# Tuning a helical minibinder against a Thermoplasmata protein

The starting design was an 84-residue minibinder that laid two helices against a pyridoxamine 5'-phosphate oxidase family protein from Thermoplasmata.

Target sequence, possibly one domain of the protein: MAKLTQQMADIFRNNKTIMLATASKDGVPNVAPMGMVILQDDLETIWIVDNYMNKTLCNLLDNPVCAISVVEPGTPPISFEFKGDVTIENSGADYEKAVAFAHSKSDKYPANNLLKIRIKEIYNETPGPGAGSKV

Starting binder: GKSEEELEKEQFDAYLDGRKPVSRKMVELAAATKDPAEQRKKAEQLGNLAKPVQKQSREMGGNKEFENVLQTEIFPFVEKALNN

Modelled complex:
């Protein structure tokens, strides 16, 4: 289990679109942009609403892990990678909250699933000394 | 021109065109799982992932190709794996 610092959370929330990386067990990667993303108040869990995912879901069926990269532009840019385990829900209290979030943006979003990402590892990816180190 | 509803239907059908080969791949991955308990878990999840999309497809006026894939390939596999 890993918990974001407040700095990491601020950077995460400033990224309006995050890139979600998944891979099959054979190691074939997929990266897709995600706009309906909520970092939970525990700073350990990320929610993503699935409106139109395809290849991501296929990877997660086979290999329920992911990575997320965030960056704050600058010189140097400040960057982190979050690695986690994914569970998928389409019923229950958490799912109903996710549906409400999606429908606050538009009633037309299908909100087919809620992806719950439990952060396991955090890596510093800011260029310079310590780049690539586990936090 | 096309109405807003017609454009939405066309976009959703394009999404389903991508979903069909992905759903077939999910069946392949689950079927290749050697451990029966793990195969059943993947099959259950595959079924759970398919049902909301089927519901939305029917609400959007239906898609014959997608429905046929679900009825002849996806759901038969899921039922067989869950009963194994």
């Amino acid at each position: 289990m890993a918990k974001l610092t407040q700095q990491m959370a601020d950077i995460f929330r400033n990224n309006k679109t995050i890139m979600l990386a998944t891979a099959s067990k054979d190691g074939v990667p997929n990266v897709a942009p995600m706009g309906m993303v909520i970092l939970q108040d525990d700073l350990e869990t990320i929610w993503i609403v699935d409106n139109y995912m395809n290849k991501t879901l296929c990877n997660l069926l086979d290999n329920p892990v992911c990575a997320i990269s965030v960056v704050e532009p600058g010189t140097p840019p400040i960057s982190f990678e979050f690695k986690g385990d994914v569970t998928i829900e389409n019923s229950g209290a958490d799912y109903e909250k996710a549906v409400a979030f999606a429908h606050s943006k538009s009633d037309k979003y299908p909100a087919n699933n809620l992806l719950k990402i439990r952060i396991k590892e955090i890596y510093n990816e800011t260029p310079g000394p310590g780049a690539g180190s586990k936090v | 021109g096309k109405s807003e509803e017609e454009l939405e239907k066309e976009q959703f059908d394009a999404y389903l065109d991508g979903r069909k080969p992905v759903s077939r791949k999910m069946v392949e991955l689950a079927a290749a799982t050697k451990d029966p308990a793990e195969q059943r878990k993947k099959a259950e999840q595959l079924g759970n992932l398919a049902k909301p999309v089927q519901k939305q497809s029917r609400e959007m006026g239906g898609n014959k190709e997608f429905e046929n894939v679900l009825q002849t390939e996806i759901f038969p596999f899921v039922e067989k794996a869950l009963n194994n």

Every structure here was predicted by computer, and every outcome was scored at the modelled interface rather than measured.

Binder helix 1 began with E4 and E8 forming salt bridges to target K108. It then followed the target's Y52–N54 loop with F12, Y15 and R19, and the adjoining stretch through the L57–D62 helix with V22, K25, M26 and L29. On helix 2, K42 and Q45 rested against target L61, while N48, L49, P52 and Q56 reached target L57, I88, N90, P110 and N112.

Each variant was built on and compared with the best design so far, called the reference.

## 1. V22I/L29K/R40Q

V22I/L29K/R40Q came out far behind the starting design in the prediction. Binder V22 had sat against target N54 and K55, and L29 against target D62, while R40 had no lasting contact. The variant could not be placed reliably on the target, so there were no new contacts to explain the loss.

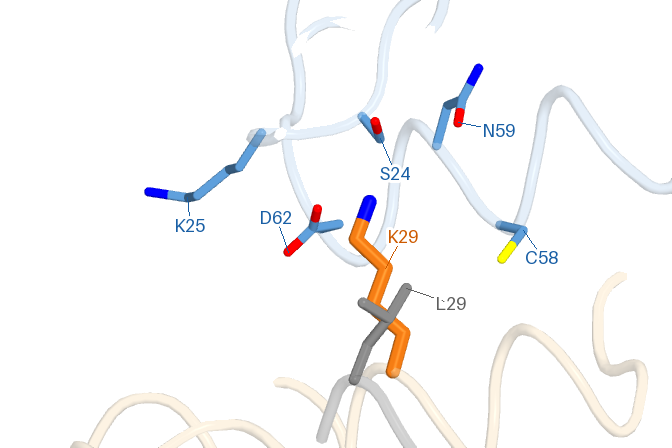
L29K laid onto the earlier pose, with the old side chain gray, the new one orange, and target S24, K25, C58, N59 and D62 blue. Throughout, dashed lines are the polar contacts of just the one model drawn; the text counts only contacts that most of the models share.

## 2. K25V/M26V/Q45Y

K25V/M26V/Q45Y was predicted to bind far more weakly, and its position on the target was uncertain. The original side chains had together covered target L57, C58 and L61. Valine is short and a poor helix former, so lost reach or a less stable helix 1 could be responsible, though the tyrosine may also have contributed.

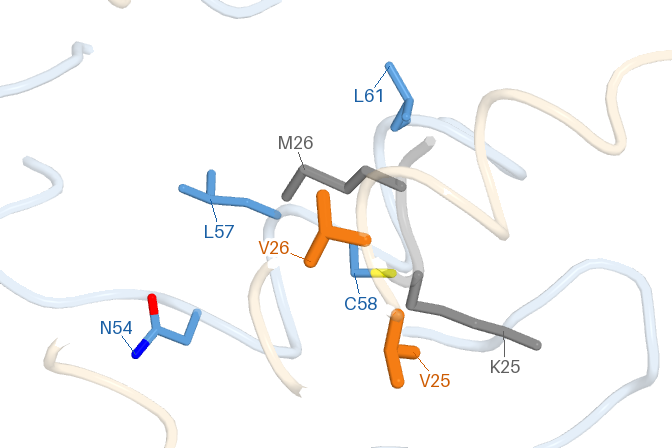
M26V and K25V overlaid on the earlier pose, beside target N54, L57, C58 and L61.

## 3. P21V

P21V was superior by the score and became the reference. Neither residue made steady contact with the target, and binder Y15 even lost its hydrogen bond to the backbone of target M53. The benefit may therefore lie within the binder: proline lacks the backbone NH that a helix needs, and replacing it could steady helix 1.

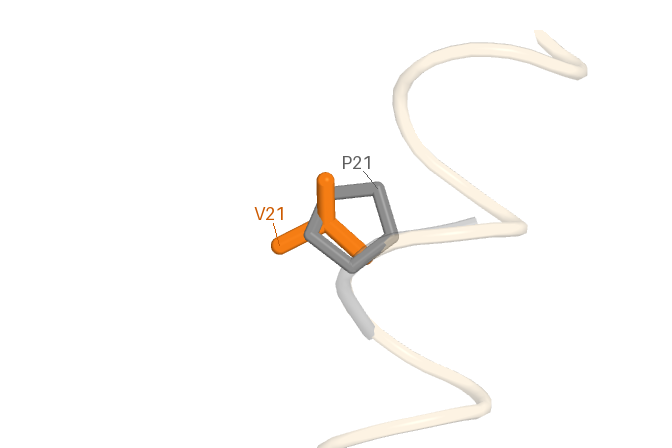
P21V, with no target residue near enough to draw.

## 4. P52I

P52I left predicted binding about the same and was not kept. Proline had rested on target N112, whereas isoleucine only grazed Y95, P110 and N112. The binder shifted, gaining contacts such as a hydrogen bond from its Y15 to target N112 and losing others, including the salt bridge from its E8 to target K108. These changes may have cancelled out.

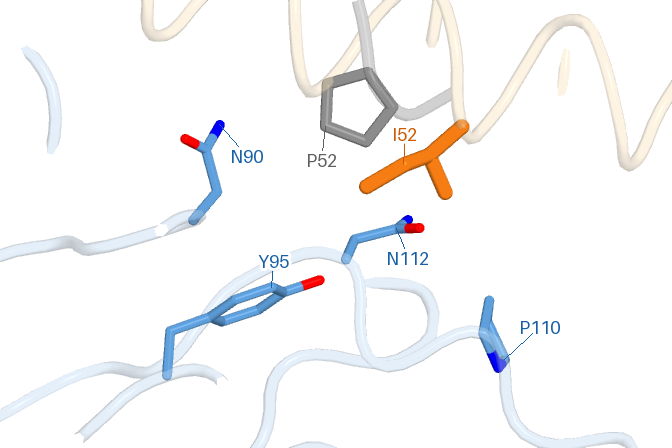
P52I among target N90, Y95, P110 and N112.

## 5. F12E/R19K/P52I

With F12E/R19K/P52I, the design came out far ahead in the prediction, and all three substitutions were carried forward. Binder K19 kept arginine's hydrogen bonds to target M53 and N54 and added one from its own backbone to N54. Binder I52 lay against target N112, while E12 gave up phenylalanine's contact with target Y52.

The pose shifted, bringing binder Y15, V22 and K25 to target N112, L57 and L61, respectively. Since P52I alone had been neutral, the gain presumably needed F12E, R19K or some combination of the substitutions.

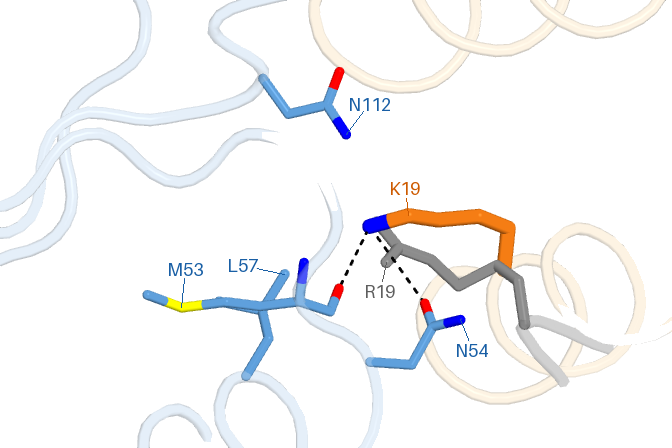
R19K with target M53, N54, L57 and N112.

## 6. V22S

V22S was predicted to impair binding severely. Valine had nestled against target N54, L57 and C58, and with serine no dependable pose emerged. Serine is smaller and polar, which suggests that this spot needs a nonpolar side chain to fill it.

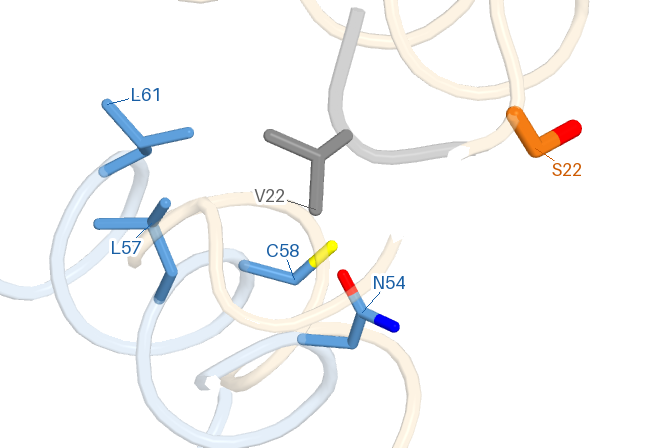
V22S placed on the earlier pose, near target N54, L57, C58 and L61.

## 7. G1S/M60K

By the score, G1S/M60K was far inferior. Neither the binder's first residue nor position 60 on helix 2 engaged the target, before or after. Elsewhere, binder Y15 and K19 lost some contact with target N54, and binder K25 with target D62. The contacts do not reveal how the substitutions caused this.

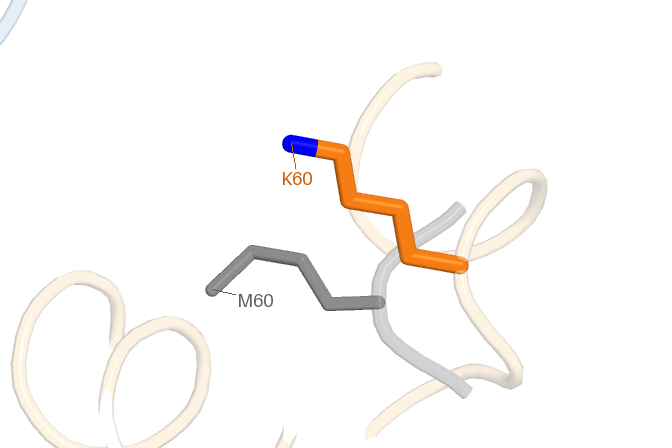
M60K, with no target residue within drawing range.

## 8. L29F/L49F

L29F/L49F came out behind in the prediction. Each phenylalanine kept its leucine's partner: target L61 for position 29 and target N112 for position 49. Binder Y15 gained contact with target P110, but helix 1 lost part of its hold on target N54 and C58. The larger rings may have nudged that helix out of place.

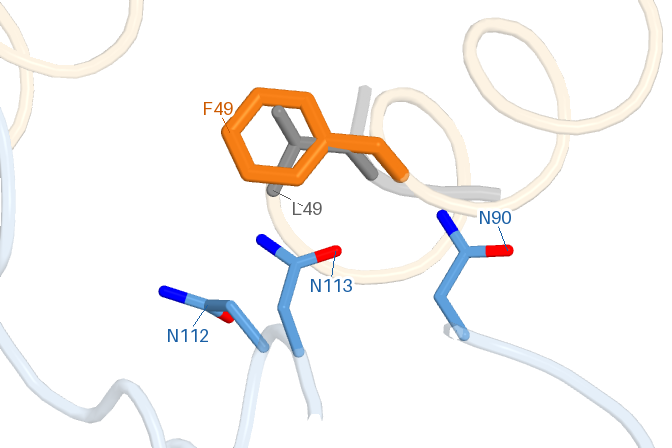
L49F next to target N90, N112 and N113.

## 9. V22I/L29F

The V22I/L29F variant was predicted to bind more weakly. Isoleucine touched the same target residues as valine had. Binder F29 reached target D62 as well as L61, while binder K25 stopped leaning on D62, so the ring may have crowded the lysine. L29F had now appeared in two losing variants, although never alone.

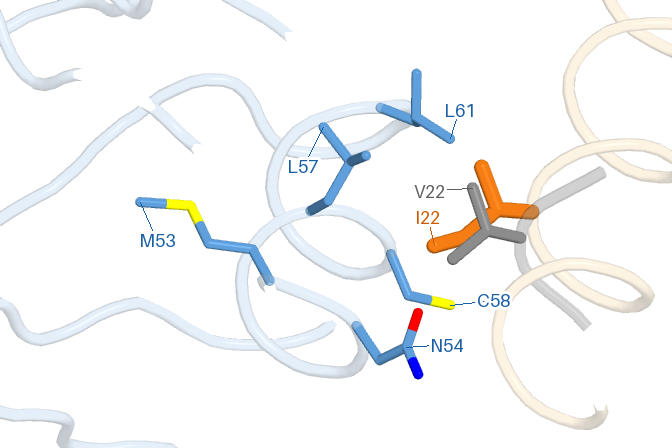
V22I with target M53, N54, L57, C58 and L61.

## 10. S23F/M26W

S23F/M26W was predicted to improve binding and became the new reference. Tryptophan lay against target L61, as methionine had, and position 23 remained out of contact. Nearby, binder K25 gained a hydrogen bond to the backbone of target C58, and binder L29 met target D62. The broad indole ring plausibly covers the target leucine better, but an indirect contribution from F23 cannot be excluded.

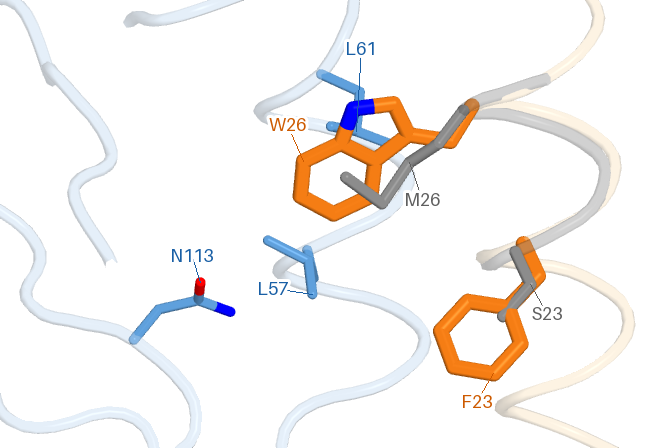
M26W and S23F with target L57, L61 and N113.

## 11. A14N/G18H

A14N/G18H proved inferior by the score. Both original residues had only brushed target N54. Binder H18 now pressed against it, while N14 made no steady contact. The backbones of binder Y15 and K19 lost their hydrogen bonds to that same asparagine, suggesting that glycine had left room for it to approach the helix.

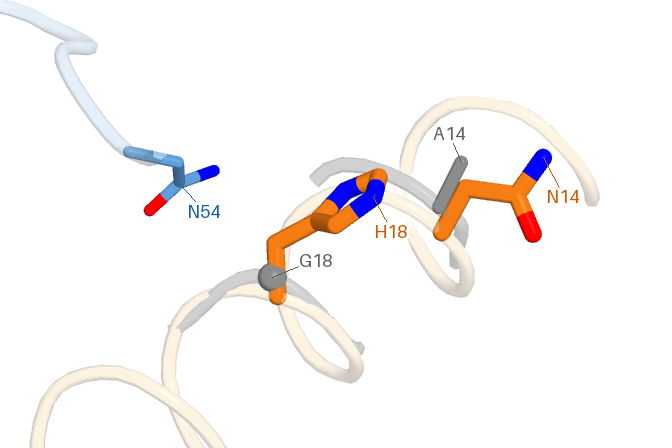
G18H and A14N beside target N54.

## 12. K25A

K25A fell far behind in the prediction. The lysine had formed a salt bridge with target D62, donated a hydrogen bond to the C58 backbone and lain along L61 and D62. Alanine merely skimmed target C58, and contacts with target N54 were lost too. Lysine probably suits this site because it pairs a long nonpolar stem with a positive tip.

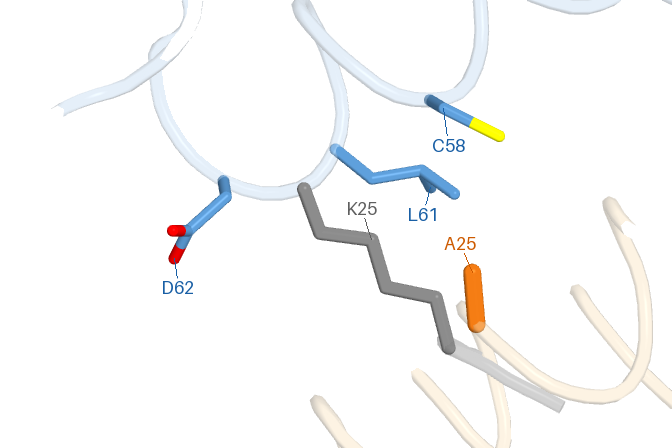
K25A facing target C58, L61 and D62.

## 13. W26Y/L49F/V53L

Much weaker binding was predicted for W26Y/L49F/V53L. Binder Y26 still met target L61, F49 added target L57 to its N112 contact, and L53 settled more fully onto target N112. Despite these and other gains, binder Y15 and K19 lost their backbone hydrogen bonds to target N54. Extra bulk on helix 2 may have unseated helix 1, though removing the tryptophan could also have mattered.

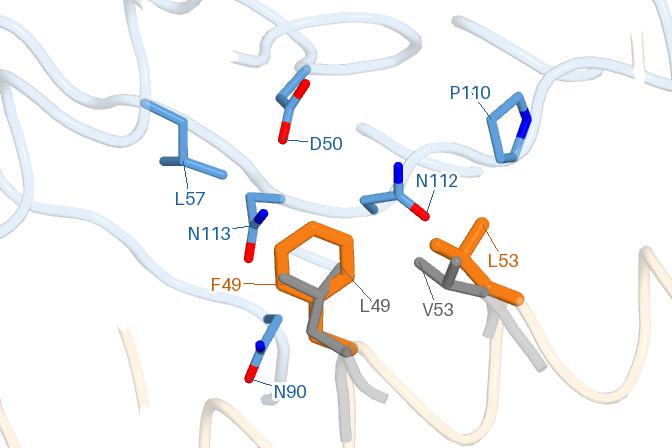
L49F and V53L among target D50, L57, N90, P110, N112 and N113.

## 14. G47K/R58E

G47K/R58E was roughly level by the score, so the reference stayed. Both helix 2 positions lacked steady target contact before and after, which may be why the charge changes were tolerated.

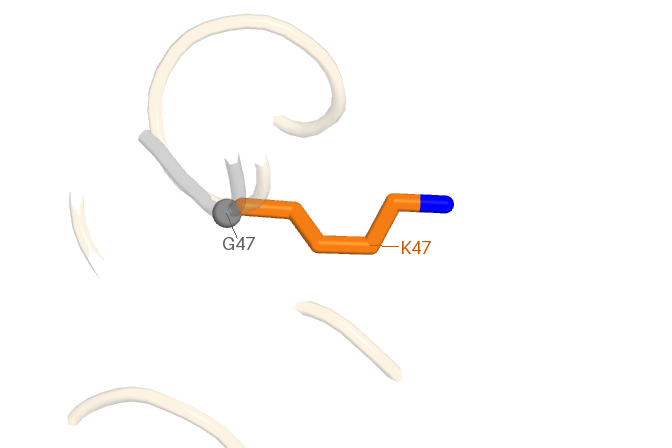
G47K, with no target residue close enough to show.

## 15. K19Q/I52W

K19Q/I52W was predicted to impair binding. Binder W52 kept the contact with target N112 and added a hydrogen bond to the backbone of target P110. Glutamine, however, made only glancing contact with target M53 and N112, giving up lysine's hydrogen bonds to M53 and N54. Binder V22 and K25 also let go of target C58. The losses along helix 1 probably outweighed the new bond.

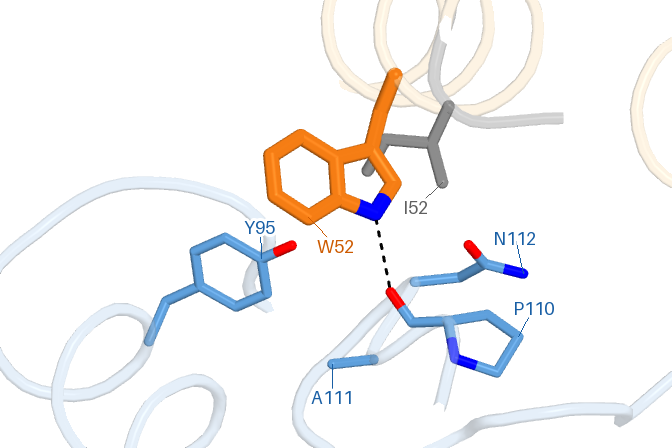
I52W with target Y95, P110, A111 and N112.

## 16. Q45H/N48D

The prediction put Q45H/N48D far behind. In the reference, binder Q45 had hydrogen-bonded to the backbone of target I88, and both its own backbone and binder N48 had bonded to target N90. Histidine instead rested on target I88 and bonded to N113, while aspartate scarcely reached N90. Contacts with target N54 also suffered. Aspartate's charged side chain cannot donate a hydrogen bond as asparagine's can, which may explain part of the loss.

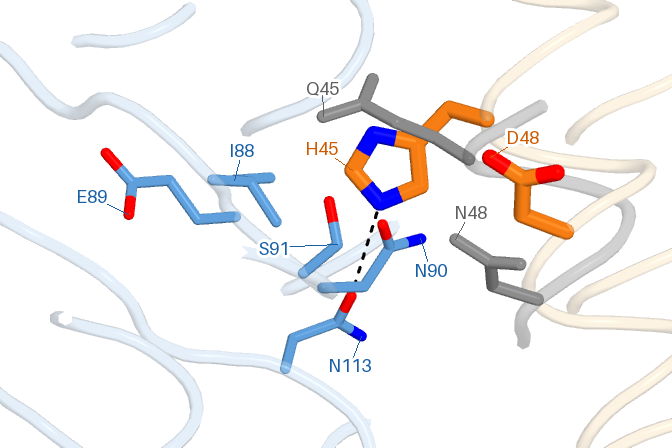
Q45H and N48D near target I88, E89, N90, S91 and N113.

## The final design and what this target wants

The best design was variant 10, carrying F12E/R19K/P21V/S23F/M26W/P52I. It came out far ahead of the start in the prediction, with a confidently modelled interface.

Final binder: GKSEEELEKEQEDAYLDGKKVVFRKWVELAAATKDPAEQRKKAEQLGNLAKIVQKQSREMGGNKEFENVLQTEIFPFVEKALNN

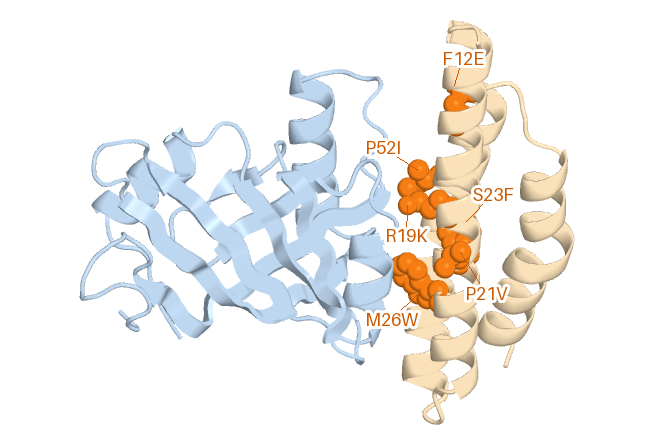
The final complex, with the target pale blue, the binder pale orange and side chains that differ from the start as orange spheres.

The predictions favor a binder whose helix 1 sits close against target N54. Binder Y15 and K19 offer it backbone hydrogen bonds, while their side chains reach target Y52, M53 and N112. Many losing variants disturbed this arrangement, even from a distance. Keeping glycine at binder position 18 and avoiding proline at 21 both appear helpful.

Along the target's L57–D62 helix, single substitutions give the clearest guidance: a compact nonpolar valine at binder position 22, and a long, positive lysine at 25. Tryptophan at 26 and leucine at 29 seem to suit target L61, although that evidence comes from combined substitutions.

On helix 2, the predictions favor the neutral amides Q45 and N48 opposite target I88 and N90, and medium-sized aliphatic residues such as L49 and I52 against target N112. Binder Q56, never varied, completes the contact with target P110 and N112. The changes to avoid are trimming binder V22 or K25 and, more tentatively, adding bulk at positions 18, 29, 49 or 53, where new contacts came alongside the loss of existing ones.